Biochemist: Let's start with the surface. The target is the small ribosomal subunit protein bS16 from an Acidobacteriota bacterium, and the binder is an antibody Fv. Which part does it cover?

Structural biologist: Mostly a helical face running from D56 to K60 and from Q67 to E79, plus the H64–P65 loop, the tail around S81 to V84, and P45. The heavy chain sits over K78, E79 and the tail, while the light chain covers I59 through R77. R75, R77 and K78 make part of that face strongly positive. Every structure and binding effect we discuss is computed, not measured.

Biochemist: Here are the sequences, with residues numbered straight along each chain.
Target: MLKIRLRRMGAKHRPYFRIVVSDGRRTPTGPFNEILGTYDPRCTPSAVSIDLAKADEWIKKGAHPSQTVANLMARVRKESSASV
Starting design: VH: DVQLQESGPSLVKPSQTLSLTCSVTGDSVTQNFWSWIRKFPGNRLEYMGYVSFRGRTNYNPSLKSRISITRDTSKNQYYLDLNSVTTEDTATYYCANDELDYWGQGTLVTVSA VL: DIVLTQSPATLSVTPGNSVSLSCRASQSIGEWLHWYQQKSHESPRLLIKYASSRVSGIPSRFRGRGRGTRFRLSINSVETEDFGMYFCQQDYTAHDTFGGGTKLEIK

Biochemist: First round: D to F at position H:98, E to D at L:31 and Y to L at L:92, all together. What do they do to the binder's affinity for the target?

Structural biologist: They lower it, by a large predicted margin, so the starting design remains the running best. H:D98 forms a salt bridge with K78, L:E31 hydrogen-bonds to H64, and L:Y92 engages D56 and R77. With the three substitutions, the model can't settle on a binding pose. Phenylalanine has no charge to offer K78, which may contribute, but the trio can't be separated.

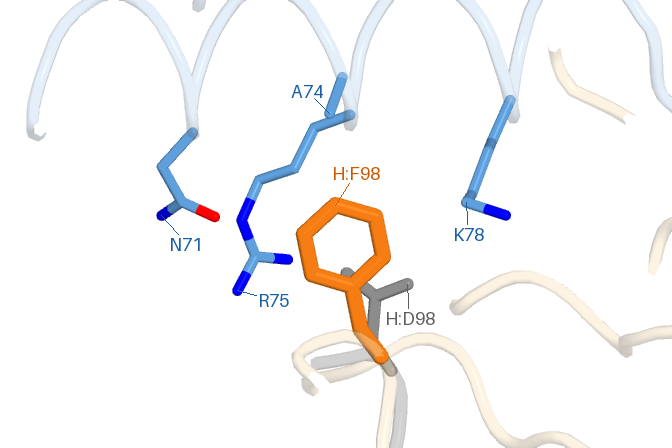
Close-up of H:D98F near target residues N71, A74, R75 and K78, with the old side chain in gray, the new one in orange and the target in blue. Throughout, dashed lines are the polar contacts of just the one model drawn; some don't hold up in repeat predictions, and the text doesn't count them.

Biochemist: Next, N to D at position H:58. Is binding to the target preserved in that variant?

Structural biologist: No, it's predicted to be greatly reduced, and the running best stands. H:N58 only grazes S81 and A82, and the aspartate version has no reliable pose. The substitution adds a negative charge at similar size, so charge is the likely suspect, but such slight contacts don't explain so large a drop.

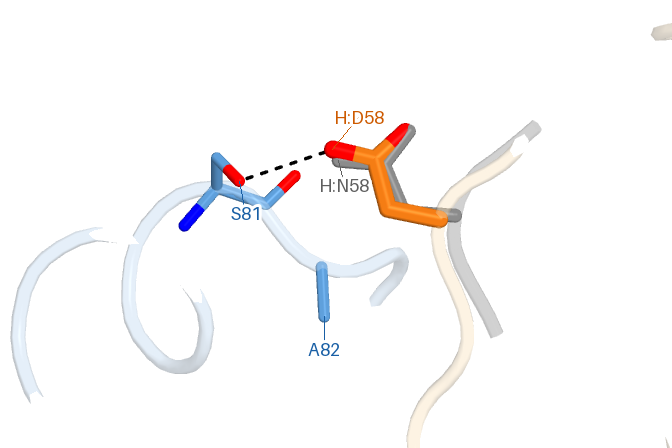
Close-up of H:N58D beside target residues S81 and A82.

Biochemist: Now F to K at position H:33, E to G at L:31 and Y to N at L:50. Do they raise, lower or preserve binding?

Structural biologist: They lower it, again by a large predicted margin, so nothing is carried forward. H:F33 rests against R75, K78 and E79, L:E31 bonds to H64, and L:Y50 covers Q67, A70 and N71. The modelled complex loses its definition with all three changed. One plausible factor is lysine's positive charge arriving beside R75 and K78, though the round can't isolate it.

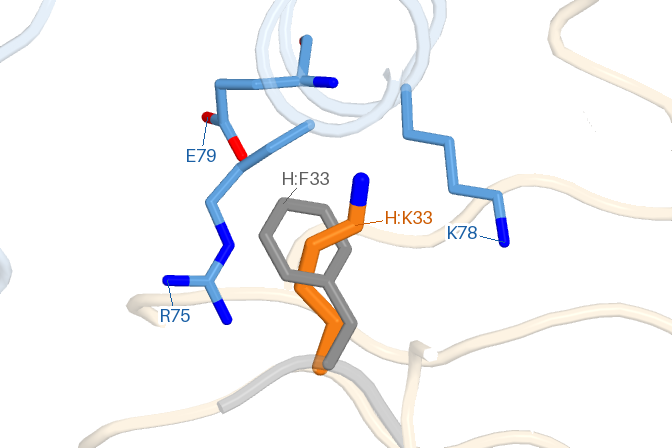
Close-up of H:F33K, laid onto the earlier design's pose, with target residues R75, K78 and E79.

Biochemist: Suppose someone swapped in E to H at position L:31, alone this time. Would that be an upgrade for binding?

Structural biologist: No, a large downgrade by prediction, and the running best is unchanged. The glutamate hydrogen-bonds to the target's H64; with histidine there, no dependable pose emerges. Losing the acidic group that faces H64 probably matters.

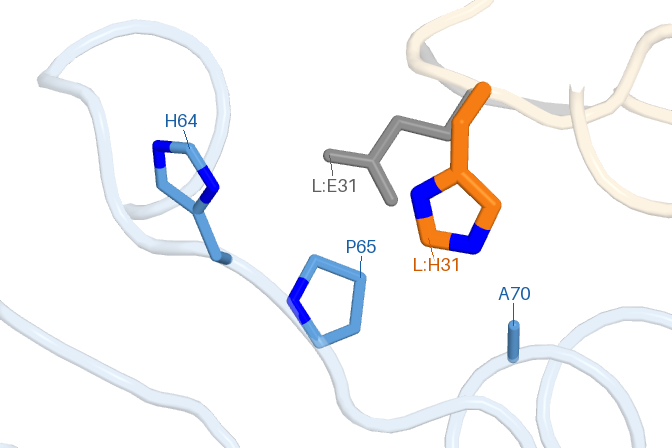
Close-up of L:E31H near target residues H64, P65 and A70.

Biochemist: After F to S at position H:53, does the binder bind the target more or less avidly?

Structural biologist: More avidly, the predictions say, so this substitution is carried forward into a new running best. Both the old phenylalanine and the new serine touch P45, so the contacts don't explain the gain. Perhaps a bulky aromatic simply isn't needed at this spot.

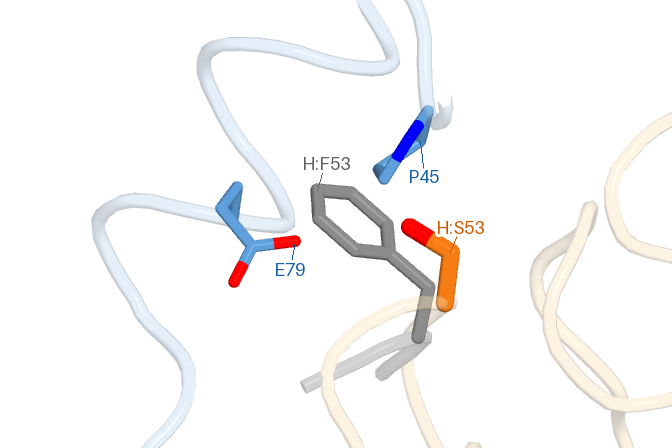
Close-up of H:F53S with target residues P45 and E79.

Biochemist: On that background, Y to L at position H:50, Y to R at L:50 and D to S at L:96. What do they do to affinity?

Structural biologist: They lower it, by prediction, though the complex still holds a pose. The running best stays put. H:L50 still touches K78 but loses the tyrosine's hydrogen bond to that residue's backbone. L:R50 reaches the backbone of P65 and the side of Q67, but gives up N71. L:S96 loses the salt bridge to K78. H:N58 gains a bond to the K78 backbone, while H:R56 lets go of A82 and S83. The missing charge pair at L:96 is a reasonable partial explanation, but the three changes remain entangled.

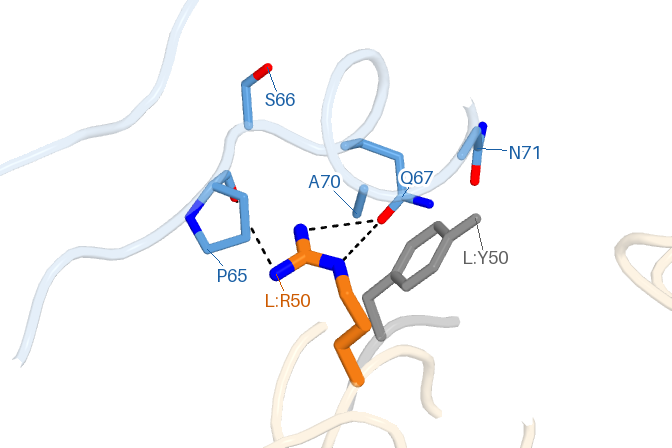
Close-up of L:Y50R among target residues P65, S66, Q67, A70 and N71.

Biochemist: Back to position H:98, now D to R by itself. Is binding preserved?

Structural biologist: No, it's sharply reduced in the predictions, and the running best holds. In the current design H:D98 makes only light contact with R75 and K78, and the arginine variant yields no trustworthy pose. Putting a positive charge next to two positive residues likely causes repulsion.

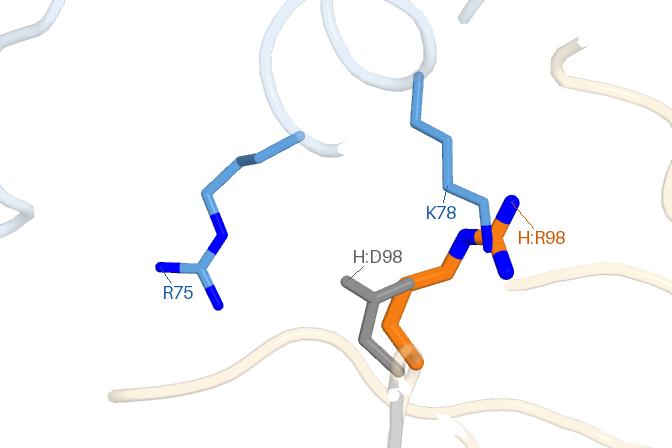
Close-up of H:D98R, laid onto the earlier design's pose, with target residues R75 and K78.

Biochemist: Then W to F at position L:32. Does it raise, lower or preserve binding?

Structural biologist: It lowers it, with a large predicted loss, so the tryptophan stays. L:W32 spreads over I59, P65, A70, M73 and R77 and hydrogen-bonds to the backbone of A70. Phenylalanine is still aromatic, but it is smaller and its side chain can't make that bond, which may be why the pose falls apart.

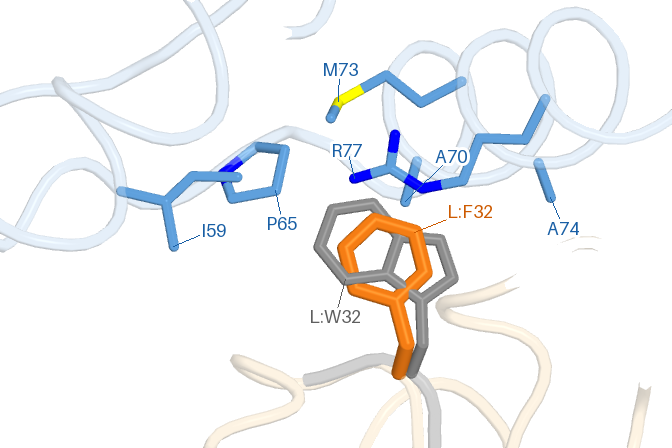
Close-up of L:W32F surrounded by target residues I59, P65, A70, M73, A74 and R77.

Biochemist: Suppose someone swapped in F to Y at position H:33, R to D at H:56 and Y to L at L:50. An upgrade?

Structural biologist: No, a large predicted downgrade, and none of the three is kept. Beforehand, H:F33 contacts R75, K78 and E79, H:R56 covers A82 and S83, and L:Y50 lies on Q67, A70 and N71 with a bond to the N71 backbone. Afterwards the model finds no convincing arrangement. Leucine can't make the tyrosine's hydrogen bond, which could contribute, but blame can't be assigned within the set.

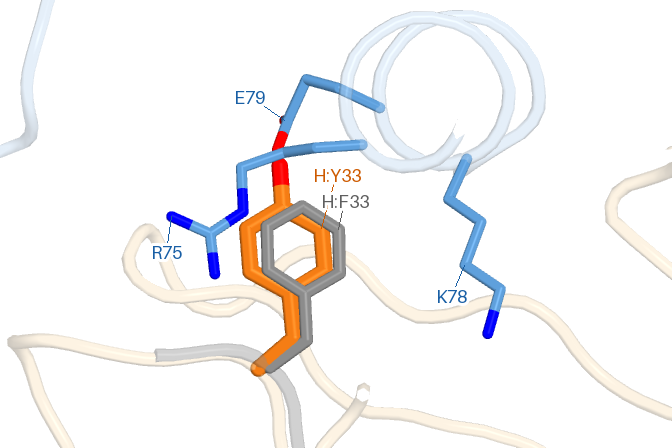
Close-up of H:F33Y, laid onto the earlier design's pose, with target residues R75, K78 and E79.

Biochemist: What about K to D at position L:49, in the framework? Does the binder bind more or less avidly?

Structural biologist: Much less avidly, as predicted, so the running best is untouched. L:K49 merely brushes Q67, yet the aspartate version loses any well-defined pose. The substitution reverses the charge, which may disturb the surroundings, but the contacts themselves don't account for the size of the effect.

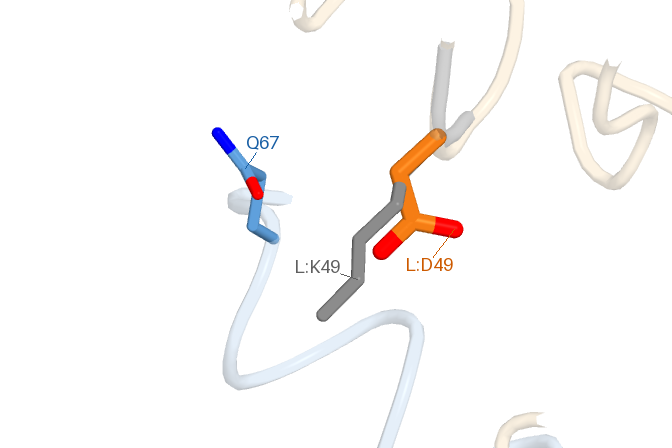
Close-up of L:K49D, laid onto the earlier design's pose, beside target residue Q67.

Biochemist: And R to H at position H:54: what does it do to affinity?

Structural biologist: Lowers it, and by a lot, in the predictions. The arginine remains. H:R54 lies against E79, an attractive pairing of opposite charges. Histidine is shorter and usually carries less positive charge, a likely handicap here, and the variant has no firm pose.

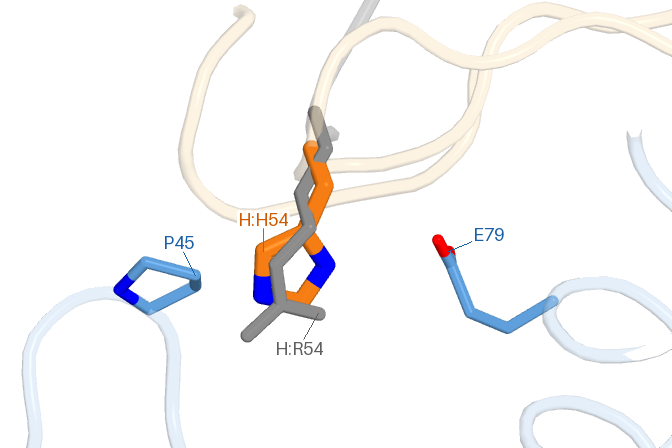
Close-up of H:R54H with target residues P45 and E79.

Biochemist: Let's return to position L:32, with W to Q. Is binding preserved?

Structural biologist: No, the predicted reduction is large, and the running best stays as it is. Glutamine can hydrogen-bond, but it lacks the broad aromatic surface that tryptophan lays over I59, P65, A70, M73 and R77. That loss probably explains why the modelled pose becomes unreliable.

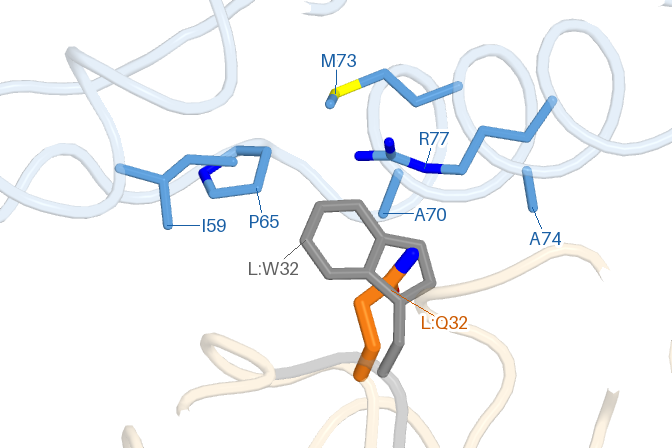
Close-up of L:W32Q with target residues I59, P65, A70, M73, A74 and R77.

Biochemist: Same position, W to N. Does that raise, lower or preserve binding?

Structural biologist: It lowers it, with another large predicted drop and no secure pose, so tryptophan keeps its place. Asparagine is shorter still than glutamine, and presumably leaves much of the same greasy patch uncovered.

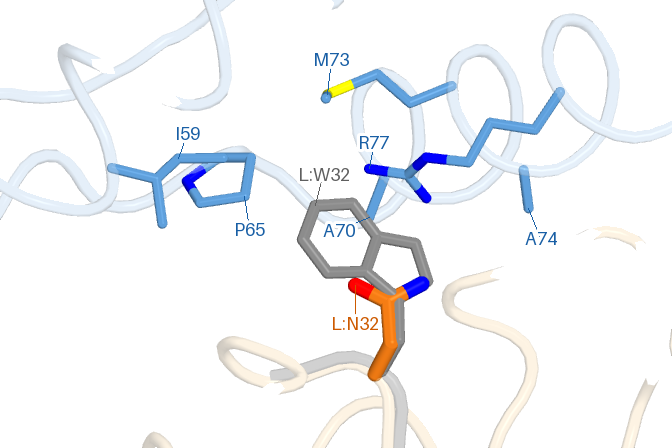
Close-up of L:W32N, laid onto the earlier design's pose, with target residues I59, P65, A70, M73, A74 and R77.

Biochemist: Suppose someone swapped in G to Y at position L:30. Would that be an upgrade?

Structural biologist: Yes, a predicted upgrade, and it becomes part of the running best. The glycine has no steady contact with the target, whereas the tyrosine settles against I59 and K60. L:R67 loses its bond to the I59 backbone, but the added aromatic surface plausibly outweighs that.

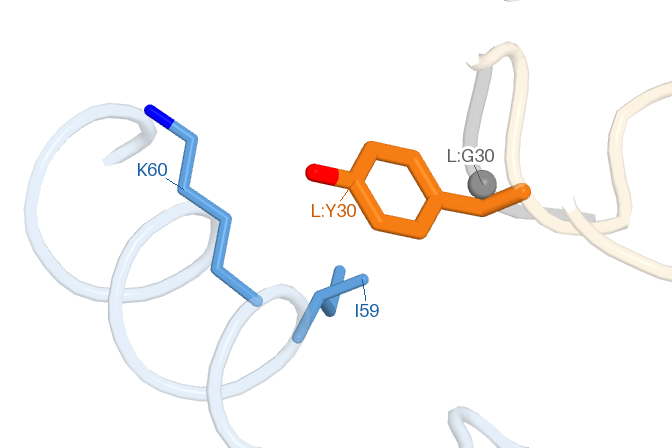
Close-up of L:G30Y with target residues I59 and K60.

Biochemist: Now F to I at position H:33, T to A at H:57 and D to N at L:91. More or less avid?

Structural biologist: More avid, by prediction, and all three are carried forward together. H:I33 keeps K78 and E79 and also reaches R75. H:A57 retains the backbone-to-backbone bond with S83 and extends it to V84; a bond made by the backbone can survive a side-chain change. L:N91 still only skims the helix. Nearby, H:S53 now hydrogen-bonds to E79 and H:Y59 touches V84, while H:S52 and H:R54 release E79. The new tail and E79 contacts may help, but no single substitution earns the credit.

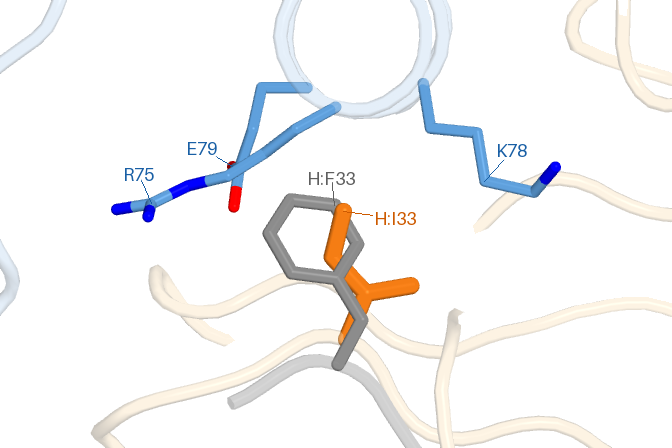
Close-up of H:F33I with target residues R75, K78 and E79.

Biochemist: Next, Q to N at position H:31, E to L at H:99 and D to E at L:96. What do they do to affinity?

Structural biologist: Nothing meaningful; predicted affinity holds steady, so the running best is kept. H:N31 still makes only faint contact around T44 and P45, H:L99 now rests on N71, and L:E96 keeps the salt bridge with K78. That last swap preserves the negative charge, consistent with the steady result. H:D98 also pairs with K78 again, without a visible overall benefit.

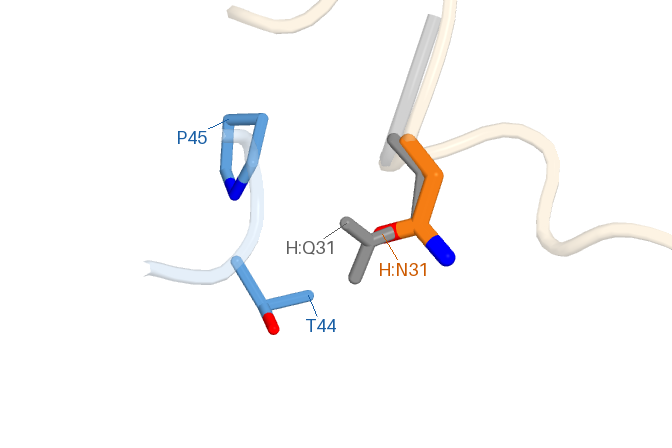
Close-up of H:Q31N with target residues T44 and P45.

Biochemist: And E to L at position H:99 on its own. Is binding preserved?

Structural biologist: Yes, essentially preserved in the predictions, and the running best doesn't change. Leucine touches N71 more firmly than glutamate does, and the backbone of L:A94 gains a bond to K78. Those extra contacts bring no clear gain, perhaps because this is a minor spot at the edge of the interface.

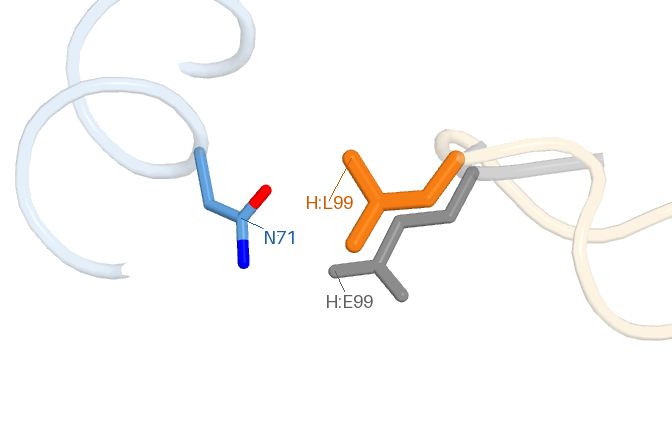
Close-up of H:E99L with target residue N71.

Biochemist: So which design finishes as the overall best?

Structural biologist: The one carrying H:F53S, L:G30Y and the trio H:F33I, H:T57A and L:D91N. It is predicted to bind far better than the starting design, with a confident modelled interface.
Final design: VH: DVQLQESGPSLVKPSQTLSLTCSVTGDSVTQNIWSWIRKFPGNRLEYMGYVSSRGRANYNPSLKSRISITRDTSKNQYYLDLNSVTTEDTATYYCANDELDYWGQGTLVTVSA VL: DIVLTQSPATLSVTPGNSVSLSCRASQSIYEWLHWYQQKSHESPRLLIKYASSRVSGIPSRFRGRGRGTRFRLSINSVETEDFGMYFCQQNYTAHDTFGGGTKLEIK

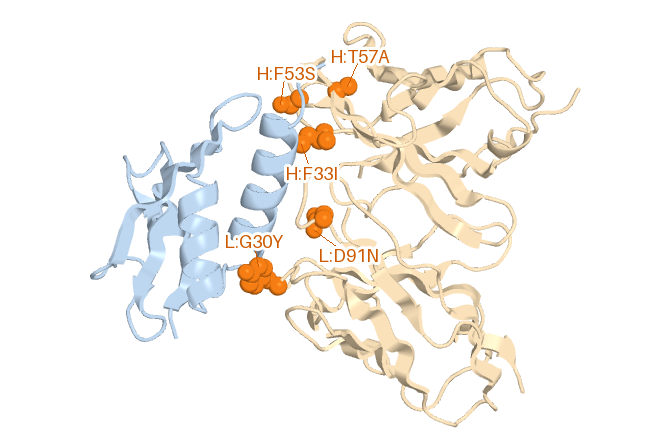
The whole final complex, with the target in pale blue, the binder in pale orange and the side chains that differ from the start as orange spheres.

Biochemist: What, then, does this target want from a binder?

Structural biologist: The predictions favor a large aromatic anchor at L:32, above all. Tryptophan covers I59, P65, A70 and M73 and bonds to the A70 backbone, and phenylalanine, glutamine and asparagine all fail to replace it. A tyrosine at L:30 extends that patch onto I59 and K60.

Around R75 and K78, they favor negative charge. Avoid arginine at H:98. At L:96, aspartate pairs with K78 and glutamate appears tolerated, while serine appears only in a losing combination. Glutamate at L:31 also looks worth keeping near H64 and P65.

Biochemist: And the less certain positions?

Structural biologist: At H:33, isoleucine sits in a winning trio, while lysine and tyrosine sit in losing ones, so a greasy side chain is a cautious preference. Tyrosine at L:50 is similar: asparagine, arginine and leucine all appear in losing sets, never alone. Small, polar serine suits H:53, and H:57 seems to work mainly through its backbone, near S83 and V84. Keep asparagine at H:58, lysine at L:49 and arginine at H:54, even though their direct contacts don't fully explain why. H:99 looks permissive, so it's a poor place to expect large gains.